A lone tryptophan, set in a loop beside a glutamate, marked the site that a nanobody approached on a lipoyl-binding domain-containing protein from Bacillaceae. The same surface offered a strand with accessible backbone, several nonpolar patches and a short acidic helix.

The target sequence: MIETIVKSSQSPYYEISREDQMILSPFEGTVSEILMKEKAYFYEWEPILTIRTLAGEIKDVSVPFSGSVVQLLVKAGDKIAINTRLASLQDDLLVTGCD

The starting nanobody: EVQLVESGGGVVQPGGSLRLSCAASGFTFRISTMYWYRQAAGIERELIASILSRDITDYVKSVKGRFTISRDNSENTMYLQMNSLRAEDTGLYYCAKGDPAVEIGGEYYAGPPNYWGQGTLVTVSS

In silico complex, binder last:
């Protein structure tokens, strides 16, 4: 059985711009790799960065839309906590009007 | 402007079925996380089902196996098929939307809903 875990957060994923999606970390860890540079284009579910958890696991971070990286707010090696801002992304579909 | 309009509520006998619809506009529907919540009198609004862009669904235990959430991205519409209805299912049913989910290590993380519909009333007579 593949279970979807929906985690509630008191912080919105989108804080500063109505056009951008700001990804917040749901747990503690460190940034392992940055896979996409600022202004890079990414496809749906393409990993943007990886996180090392406190247990030592490496996990990809991805989103269900295509678009571009607006801003990277972390670097490889940075410590992260719950609600640490990771990246601001722009959804390509909002700009083009295509679905 | 984000709009969410629920329909399909009504009165039904225990064991009956209803299908709720949520017509959505003003945002990119296919990538958004969509939710059904319900609120019975005297109780806080509760999440009952969610659906992600990949049609990945989740349900609370009390409705799992009886309710089915689905979406039609070509019509910007989400549905809730409610079967085997019980008196406890009586309440005001809300459509809600959130931001696209983030996948981390095979798990999906969604923030809270950020827009709500007006609700549609479901009454299951005992």
């Amino acid at each position: 059985m593949i279970e979807t875990i929906v985690k509630s957060s008191q912080s919105p994923y989108y804080e500063i711009s109505r056009e951008d999606q700001m990804i917040l970390s749901p747990f503690e860890g460190t940034v392992s790799e940055i896979l996409m540079k600022e202004k890079a284009y990414f496809y749906e579910w393409e990993p943007i960065l990886t996180i090392r958890t406190l247990a030592g696991e490496i996990k990809d971070v991805s989103v269900p839309f295509s678009g571009s990286v607006v801003q990277l707010l972390v670097k490889a090696g940075d410590k992260i906590a719950i609600n640490t801002r990771l990246a601001s992304l722009q959804d390509d579909l909002l700009v083009t009007g295509c679905d | 402007e984000v709009q969410l309009v629920e329909s399909g509520g009504g009165v039904v006998q225990p064991g009956g079925s209803l299908r709720l619809s949520c017509a959505a506009s003003g945002f990119t529907f296919r990538i958004s996380t969509m939710y059904w919540y319900r609120q019975a009198a005297g109780i806080e609004r509760e999440l009952i089902a969610s659906i992600l862009s990949r049609d990945i669904t989740d349900y609370v235990k009390s409705v799992k196996g009886r309710f089915t959430i689905s979406r039609d991205n070509s019509e910007n519409t989400m549905y809730l098929q409610m079967n085997s209805l019980r008196a406890e299912d009586t309440g005001l049913y809300y459509c809600a939307k959130g931001d696209p989910a983030v996948e981390i290590g095979g798990e999906y993380y969604a923030g809270p809903p950020n827009y709500w519909g007006q609700g549609t009333l479901v009454t299951v007579s005992s």

All structures and effects on binding described here came from computational prediction, and none from experiment. Residues are numbered sequentially along each chain, without an antibody numbering scheme. Each mutant was made from, and compared with, the best design up to that point, called the baseline.

## G105K

The binder's G105, in CDR3, shared a backbone-to-backbone hydrogen bond with target D60. With G105K, the predicted association deteriorated sharply, and no reliable pose emerged. The loop may have needed glycine's flexibility or its small size. The starting design remained the baseline.

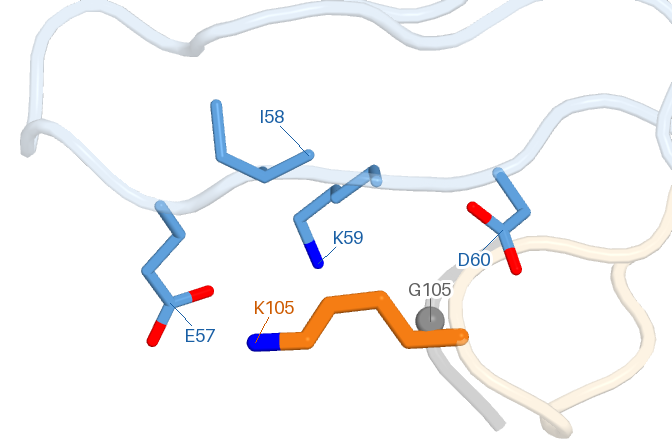
G105K near target E57, I58, K59 and D60, with the old side chain gray, the new one orange and target residues blue. Throughout, dashed lines are the polar contacts of just the one model drawn; the text goes by what most predictions agree on, which may be fewer bonds.

## I104Y/Y108H

In CDR3, I104 lay against target P26, F27, K59 and V61, while Y108 rested on the tryptophan, W45. Predicted binding under I104Y/Y108H was impaired, and the binder could not be placed with confidence. Tyrosine may have been too bulky at 104, although the histidine could also have contributed. Neither change was kept.

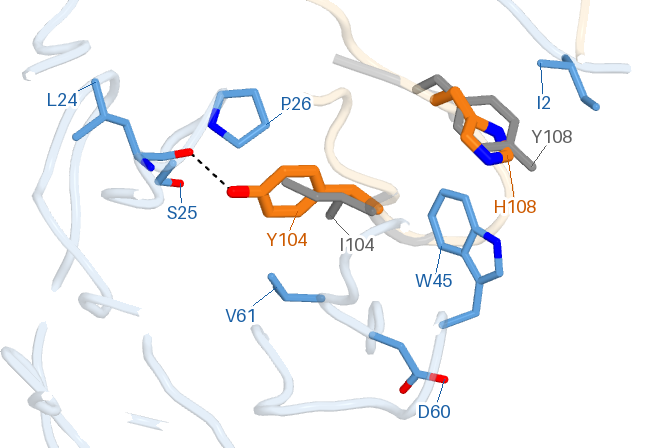
I104Y/Y108H with target residues including P26, W45 and V61.

## I104V

This change took one carbon from the isoleucine lying against target P26, F27, K59 and V61. Per the model, binding after I104V moved upward, and the mutant became the baseline. Valine kept the same partners in a shifted pose. Binder T28 now met target D91, I31 met target Q21, and D99 met target M22, while binder P100 left target P64 and G105 lost its bond to target D60. The shorter side chain perhaps let the whole binder settle more favorably.

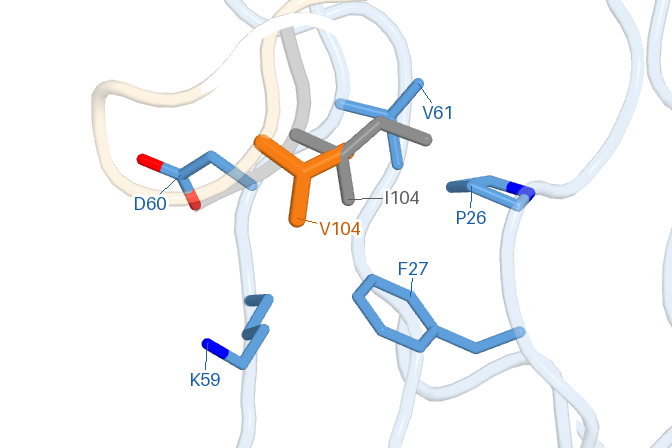
I104V among target P26, F27, K59, D60 and V61.

## F27K/R30Y

In CDR1, the binder's own F27 had no consistent partner, and R30 leaned on target L93. Per the model, F27K/R30Y probably impaired recognition, and it was set aside. The lysine reached target T96, and the tyrosine held target L93 while hydrogen bonding to the backbone of L94. Binder T28 lost its contact with L93, but the contacts gave no clear explanation for the decline.

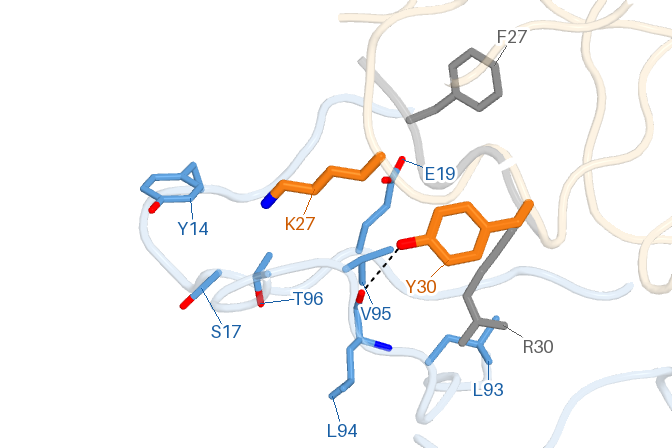
F27K/R30Y near target L93, L94 and T96, with the old binder superposed on the new pose.

## V104H/Y109M

Binder V104 and Y109 both touched target P26 and F27, with the valine also meeting K59 and V61. The computed consequence of V104H/Y109M for complex formation was a large loss, with no dependable pose. A polar ring may have fitted poorly where valine had sat, though its effect was not separated from that of the methionine.

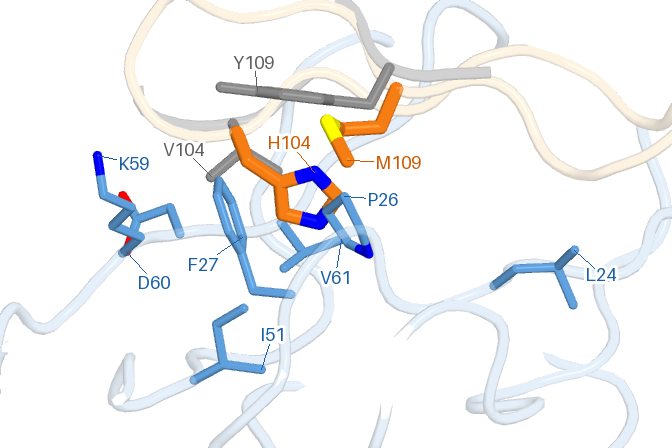
V104H/Y109M superposed on the earlier pose, near target P26, F27, K59 and V61.

## E103Q

E103 of CDR3 lay against target W45 and paired its backbone with that of target S62. With E103Q, the modelled association seemed to hold, and the baseline was unchanged. Glutamine kept the backbone pairing and traded the W45 contact for a further hydrogen bond to S62. Binder G105 regained target D60, while T28 left target D91. The negative charge at 103 thus appeared dispensable.

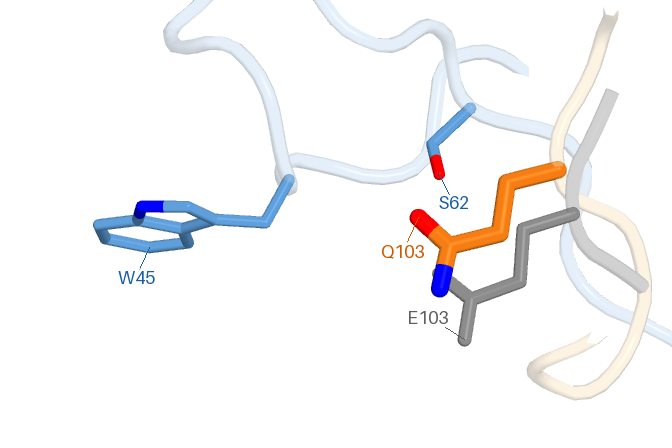
E103Q beside target W45 and S62.

## V104F

Phenylalanine replaced the CDR3 valine that nestled among target P26, F27, K59 and V61. Predicted binding under V104F was severely impaired, and the pose became uncertain. Since both side chains were nonpolar, the ring's size and shape were the likely difficulty.

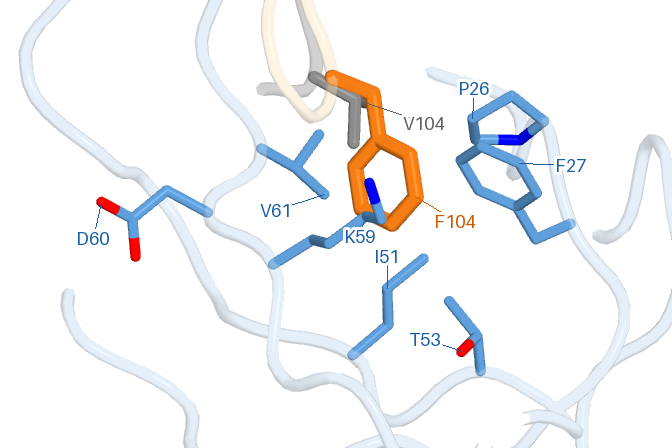
V104F superposed on the earlier pose, near target P26, F27, I51, K59 and V61.

## E103Y/V104F

Here the same phenylalanine came with a tyrosine in place of binder E103, the partner of target W45 and S62. Per the model, binding after E103Y/V104F moved far below the baseline. No trustworthy complex was obtained, so an aromatic neighbor for W45 evidently did not compensate for the ring at 104.

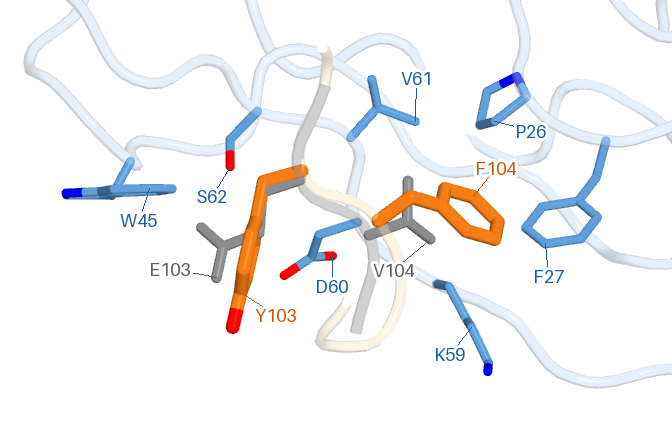
E103Y/V104F with target residues including P26, F27, W45, V61 and S62.

## V104L

Leucine offered another aliphatic side chain to the valine's partners, target P26, F27, K59 and V61. The model indicated that V104L greatly impaired recognition, leaving no reliable pose. Isoleucine, of the same size, had been accommodated in the starting design, which pointed to shape. Valine and isoleucine branch at the carbon next to the backbone, whereas leucine carries its fork farther out.

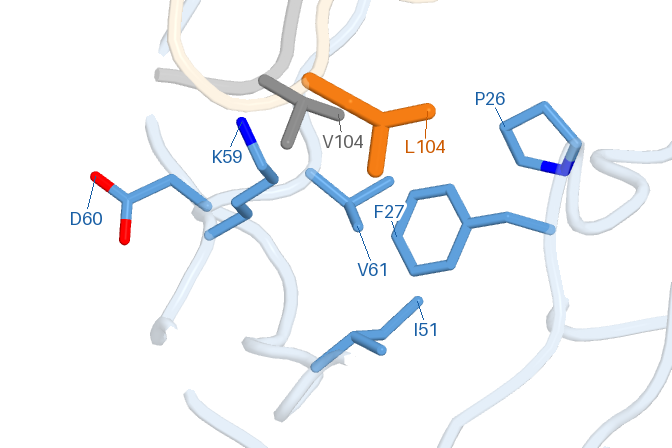
V104L near target P26, F27, I51, K59, D60 and V61.

## S53V/P112R

S53 of CDR2 grazed target P64, and P112 of CDR3 rested on target N83. For complex formation, S53V/P112R brought a predicted loss. The binder adopted a different pose, in which neither new residue found a lasting partner. Added bulk at 53 or the removal of proline's constraint on CDR3 could have been responsible.

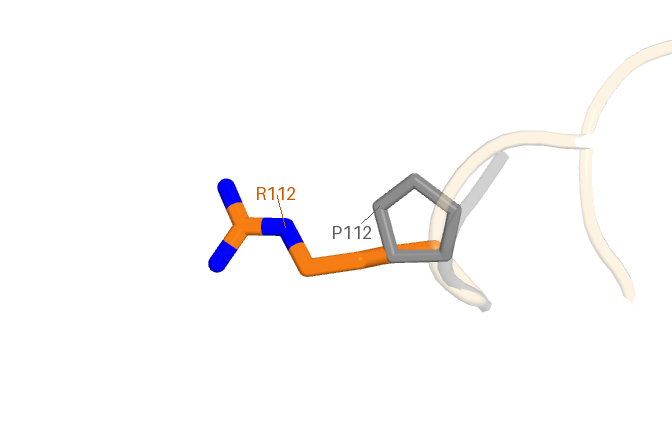
P112R, with the old binder superposed on the new pose and no target residue near enough to draw.

## R30M/G111I

R30 of CDR1 lay on target L93, while G111 of CDR3 brushed target L24 and N83. With R30M/G111I, the computed association deteriorated markedly, and no pose could be trusted. A branched side chain in place of glycine may have crowded or distorted CDR3, but neither change was examined alone.

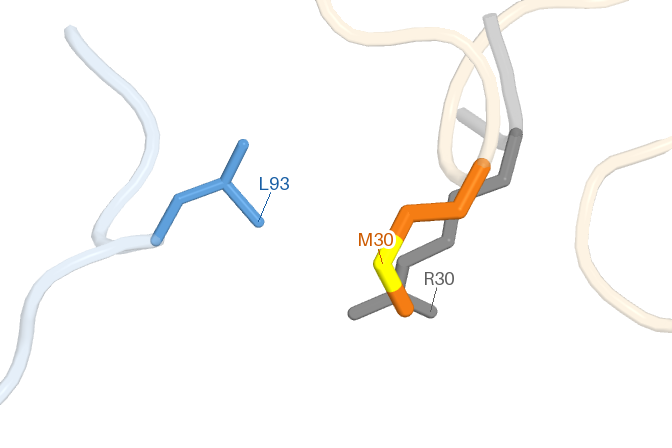
R30M beside target L93.

## V104W

The largest aromatic side chain took the place of binder V104, next to target P26, F27, K59 and V61. Modelled binding under V104W was heavily impaired. The binder had no well-defined placement, as with phenylalanine and leucine, supporting the inference that space here was tight.

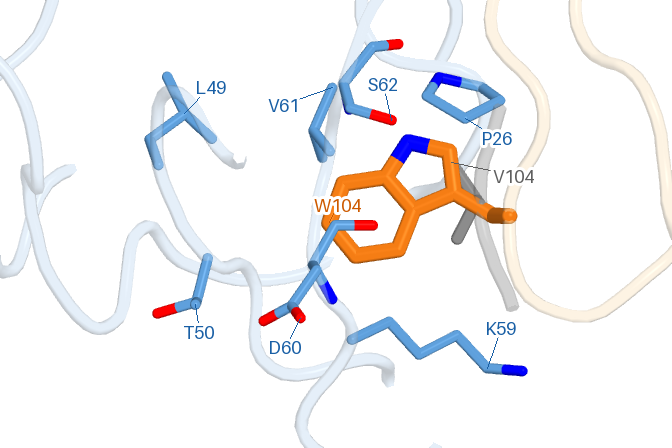
V104W superposed on the earlier pose, near target P26, L49, K59 and V61.

## R54W/P112A

In the baseline, R54 of CDR2 formed a salt bridge with target E44, and binder P112 touched target N83. Per the model, binding after R54W/P112A moved downward. The new tryptophan lay against target W45 and P64, while alanine made no regular contact. As the pose shifted, binder G105 recovered its bond to target D60, but D99 and V102 parted from target M22 and P26. The aromatic packing apparently did not repay the loss of the salt bridge, the proline or both.

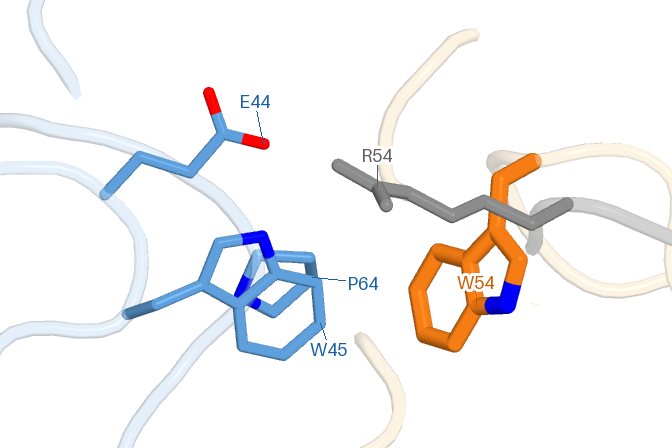
R54W beside target E44, W45 and P64.

## R30T/Y108R

Binder R30 and Y108 rested on target L93 and W45, respectively. Per the model, R30T/Y108R probably left recognition intact, and the baseline stayed. Threonine only skimmed L93, while arginine maintained the contact with W45. Its flat, cationic end could plausibly stand in for an aromatic ring against tryptophan, although the two changes might also have offset each other.

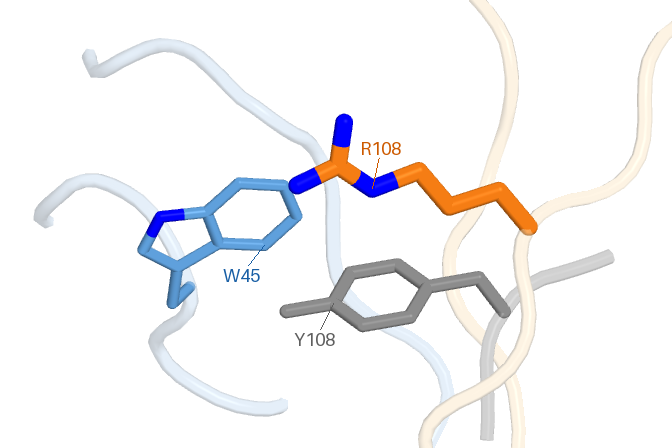
Y108R beside target W45.

## R54H

This mutant altered only the CDR2 arginine that paired with target E44. The predicted consequence of R54H for complex formation was a large loss, and the pose was left unresolved. Histidine, shorter and mostly uncharged at neutral pH, probably could not sustain the salt bridge.

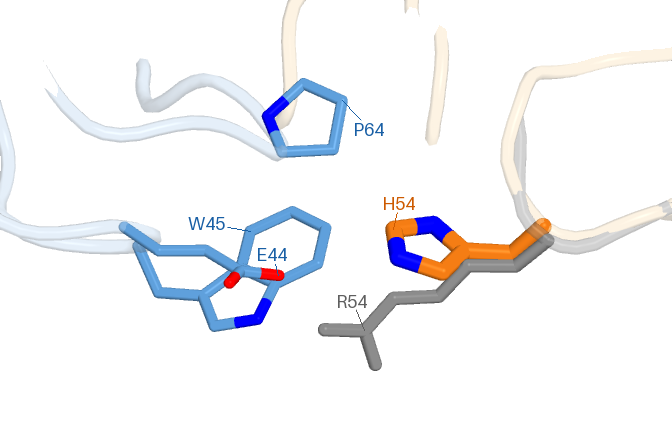
R54H superposed on the earlier pose, near target E44, W45 and P64.

## P100E/G105Y

Within CDR3, P100 sat against target Q21 and F65, and G105 lightly touched target D60. With P100E/G105Y, the modelled association deteriorated steeply, yielding no credible pose. A charge beside F65 may have been costly. So may the removal of glycine, given the earlier result with G105K.

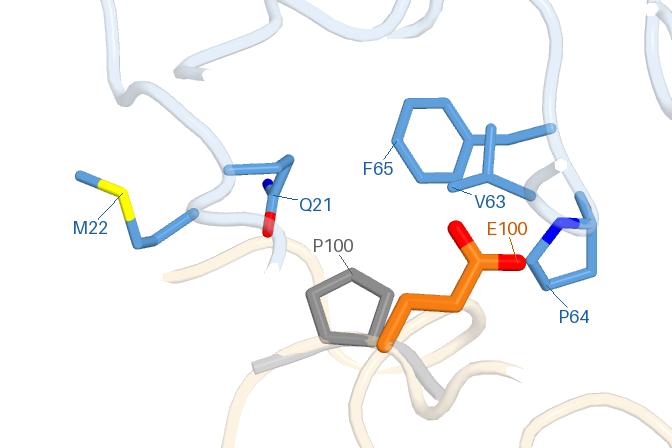
P100E superposed on the earlier pose, near target Q21, M22, P64 and F65.

## S53A/D99G

S53 of CDR2 made glancing contact with target P64, and D99 of CDR3 lay on target M22. Predicted binding under S53A/D99G was improved, and both changes joined I104V in the baseline. Alanine brushed target P64 and F65, and glycine brushed target D20 and M22.

In the shifted pose, binder F27 met target D20, T28 hydrogen bonded to target Q21, and R30 formed a salt bridge with target D91. Binder T28 and V104 gave up target L93 and P26. Removing a carboxylate near the acidic helix may have relieved repulsion, though the alanine's share remained unknown.

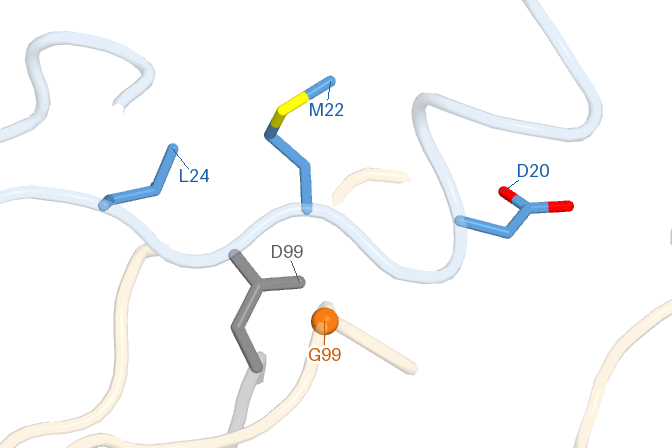
D99G near target D20, M22 and L24.

## S32K/E103R

S32 of CDR1 just reached target D20, and binder E103 retained its backbone bond with target S62. Per the model, binding after S32K/E103R moved downward, and neither change was retained. Lysine nevertheless formed a salt bridge with D20, and arginine met target W45 while preserving the backbone bond. The pose shifted, bringing binder A53, V104 and G105 onto target P64, P26 and D60, but drawing binder F27, R54 and P100 off target D20, P64 and Q21. These exchanges did not readily account for the outcome.

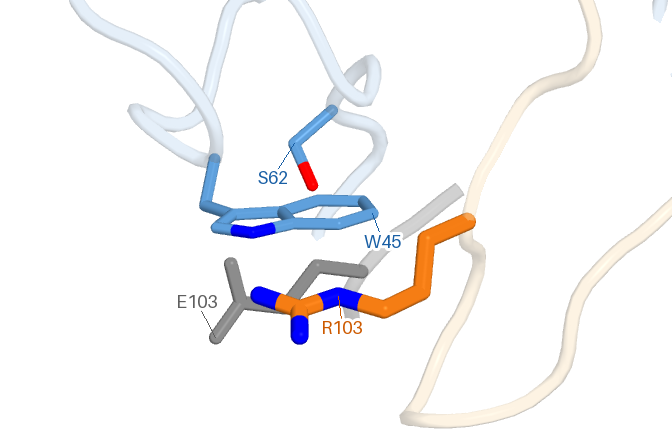
E103R beside target W45 and S62.

## F27K/G99Y

The binder's F27 now rested on target D20, and G99 lay at the fringe of target D20 and M22. Per the model, F27K/G99Y probably enhanced recognition, and it became the baseline. Tyrosine spread across target E19, M22 and L24 and hydrogen bonded to E19, whereas lysine had no persistent partner.

With a shift in pose, binder T28 moved its hydrogen bond from target Q21 to D20, and A53 settled on target F65. Binder V102 and Y109 released target P26 and F27. The tyrosine's contacts suggested a reason for the gain, but a lysine near an acidic surface might also have helped.

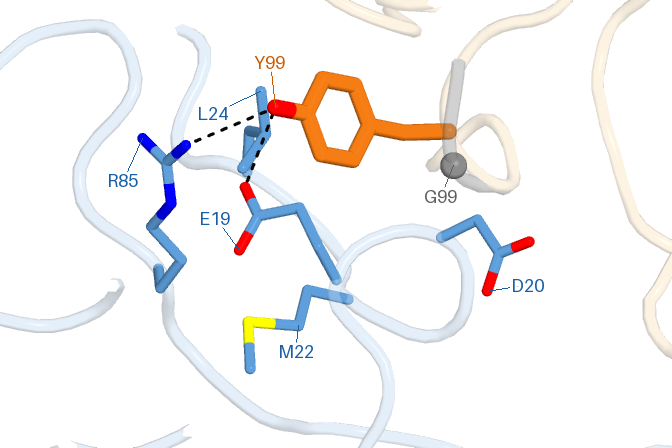
G99Y near target E19, D20, M22, L24 and R85.

## The design and its site

This mutant was the best overall, with predicted binding far better than that of the starting nanobody, from which it differed by F27K/S53A/D99Y/I104V.

Its sequence: EVQLVESGGGVVQPGGSLRLSCAASGKTFRISTMYWYRQAAGIERELIASILARDITDYVKSVKGRFTISRDNSENTMYLQMNSLRAEDTGLYYCAKGYPAVEVGGEYYAGPPNYWGQGTLVTVSS

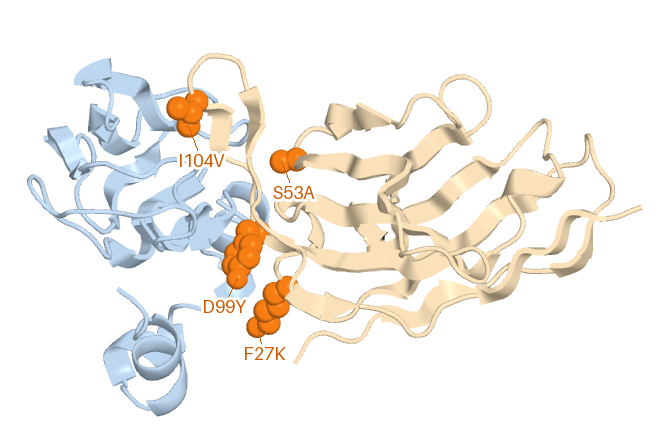
The whole final complex, with the target pale blue, the binder pale orange and side chains differing from the start as orange spheres.

CDR3 carried most of this confidently modelled interface. The predictions favored a small, beta-branched side chain at binder 104, best of all valine, against target P26, F27, K59 and V61, with glycine following at 105. Binder 103 paired its backbone with target S62 and accepted glutamate or glutamine, while target W45 accommodated tyrosine or, in a double mutant, arginine at 108. Binder P100, V102 and Y109 added packing against target F65, I23 and P26, though none was varied alone.

The predictions also favored arginine at binder 54, opposite target E44. On the evidence of paired changes, they preferred alanine at 53 and an uncharged residue at 99, where tyrosine covered target E19, M22 and L24. CDR1 engaged target D20, D91 and L93 through T28 and R30, and target F65 through I31. The changes to avoid, by these predictions, were leucine or rings at 104, large side chains at 105 and histidine at 54, along with, less certainly, the replacement of binder P100, G111 or P112.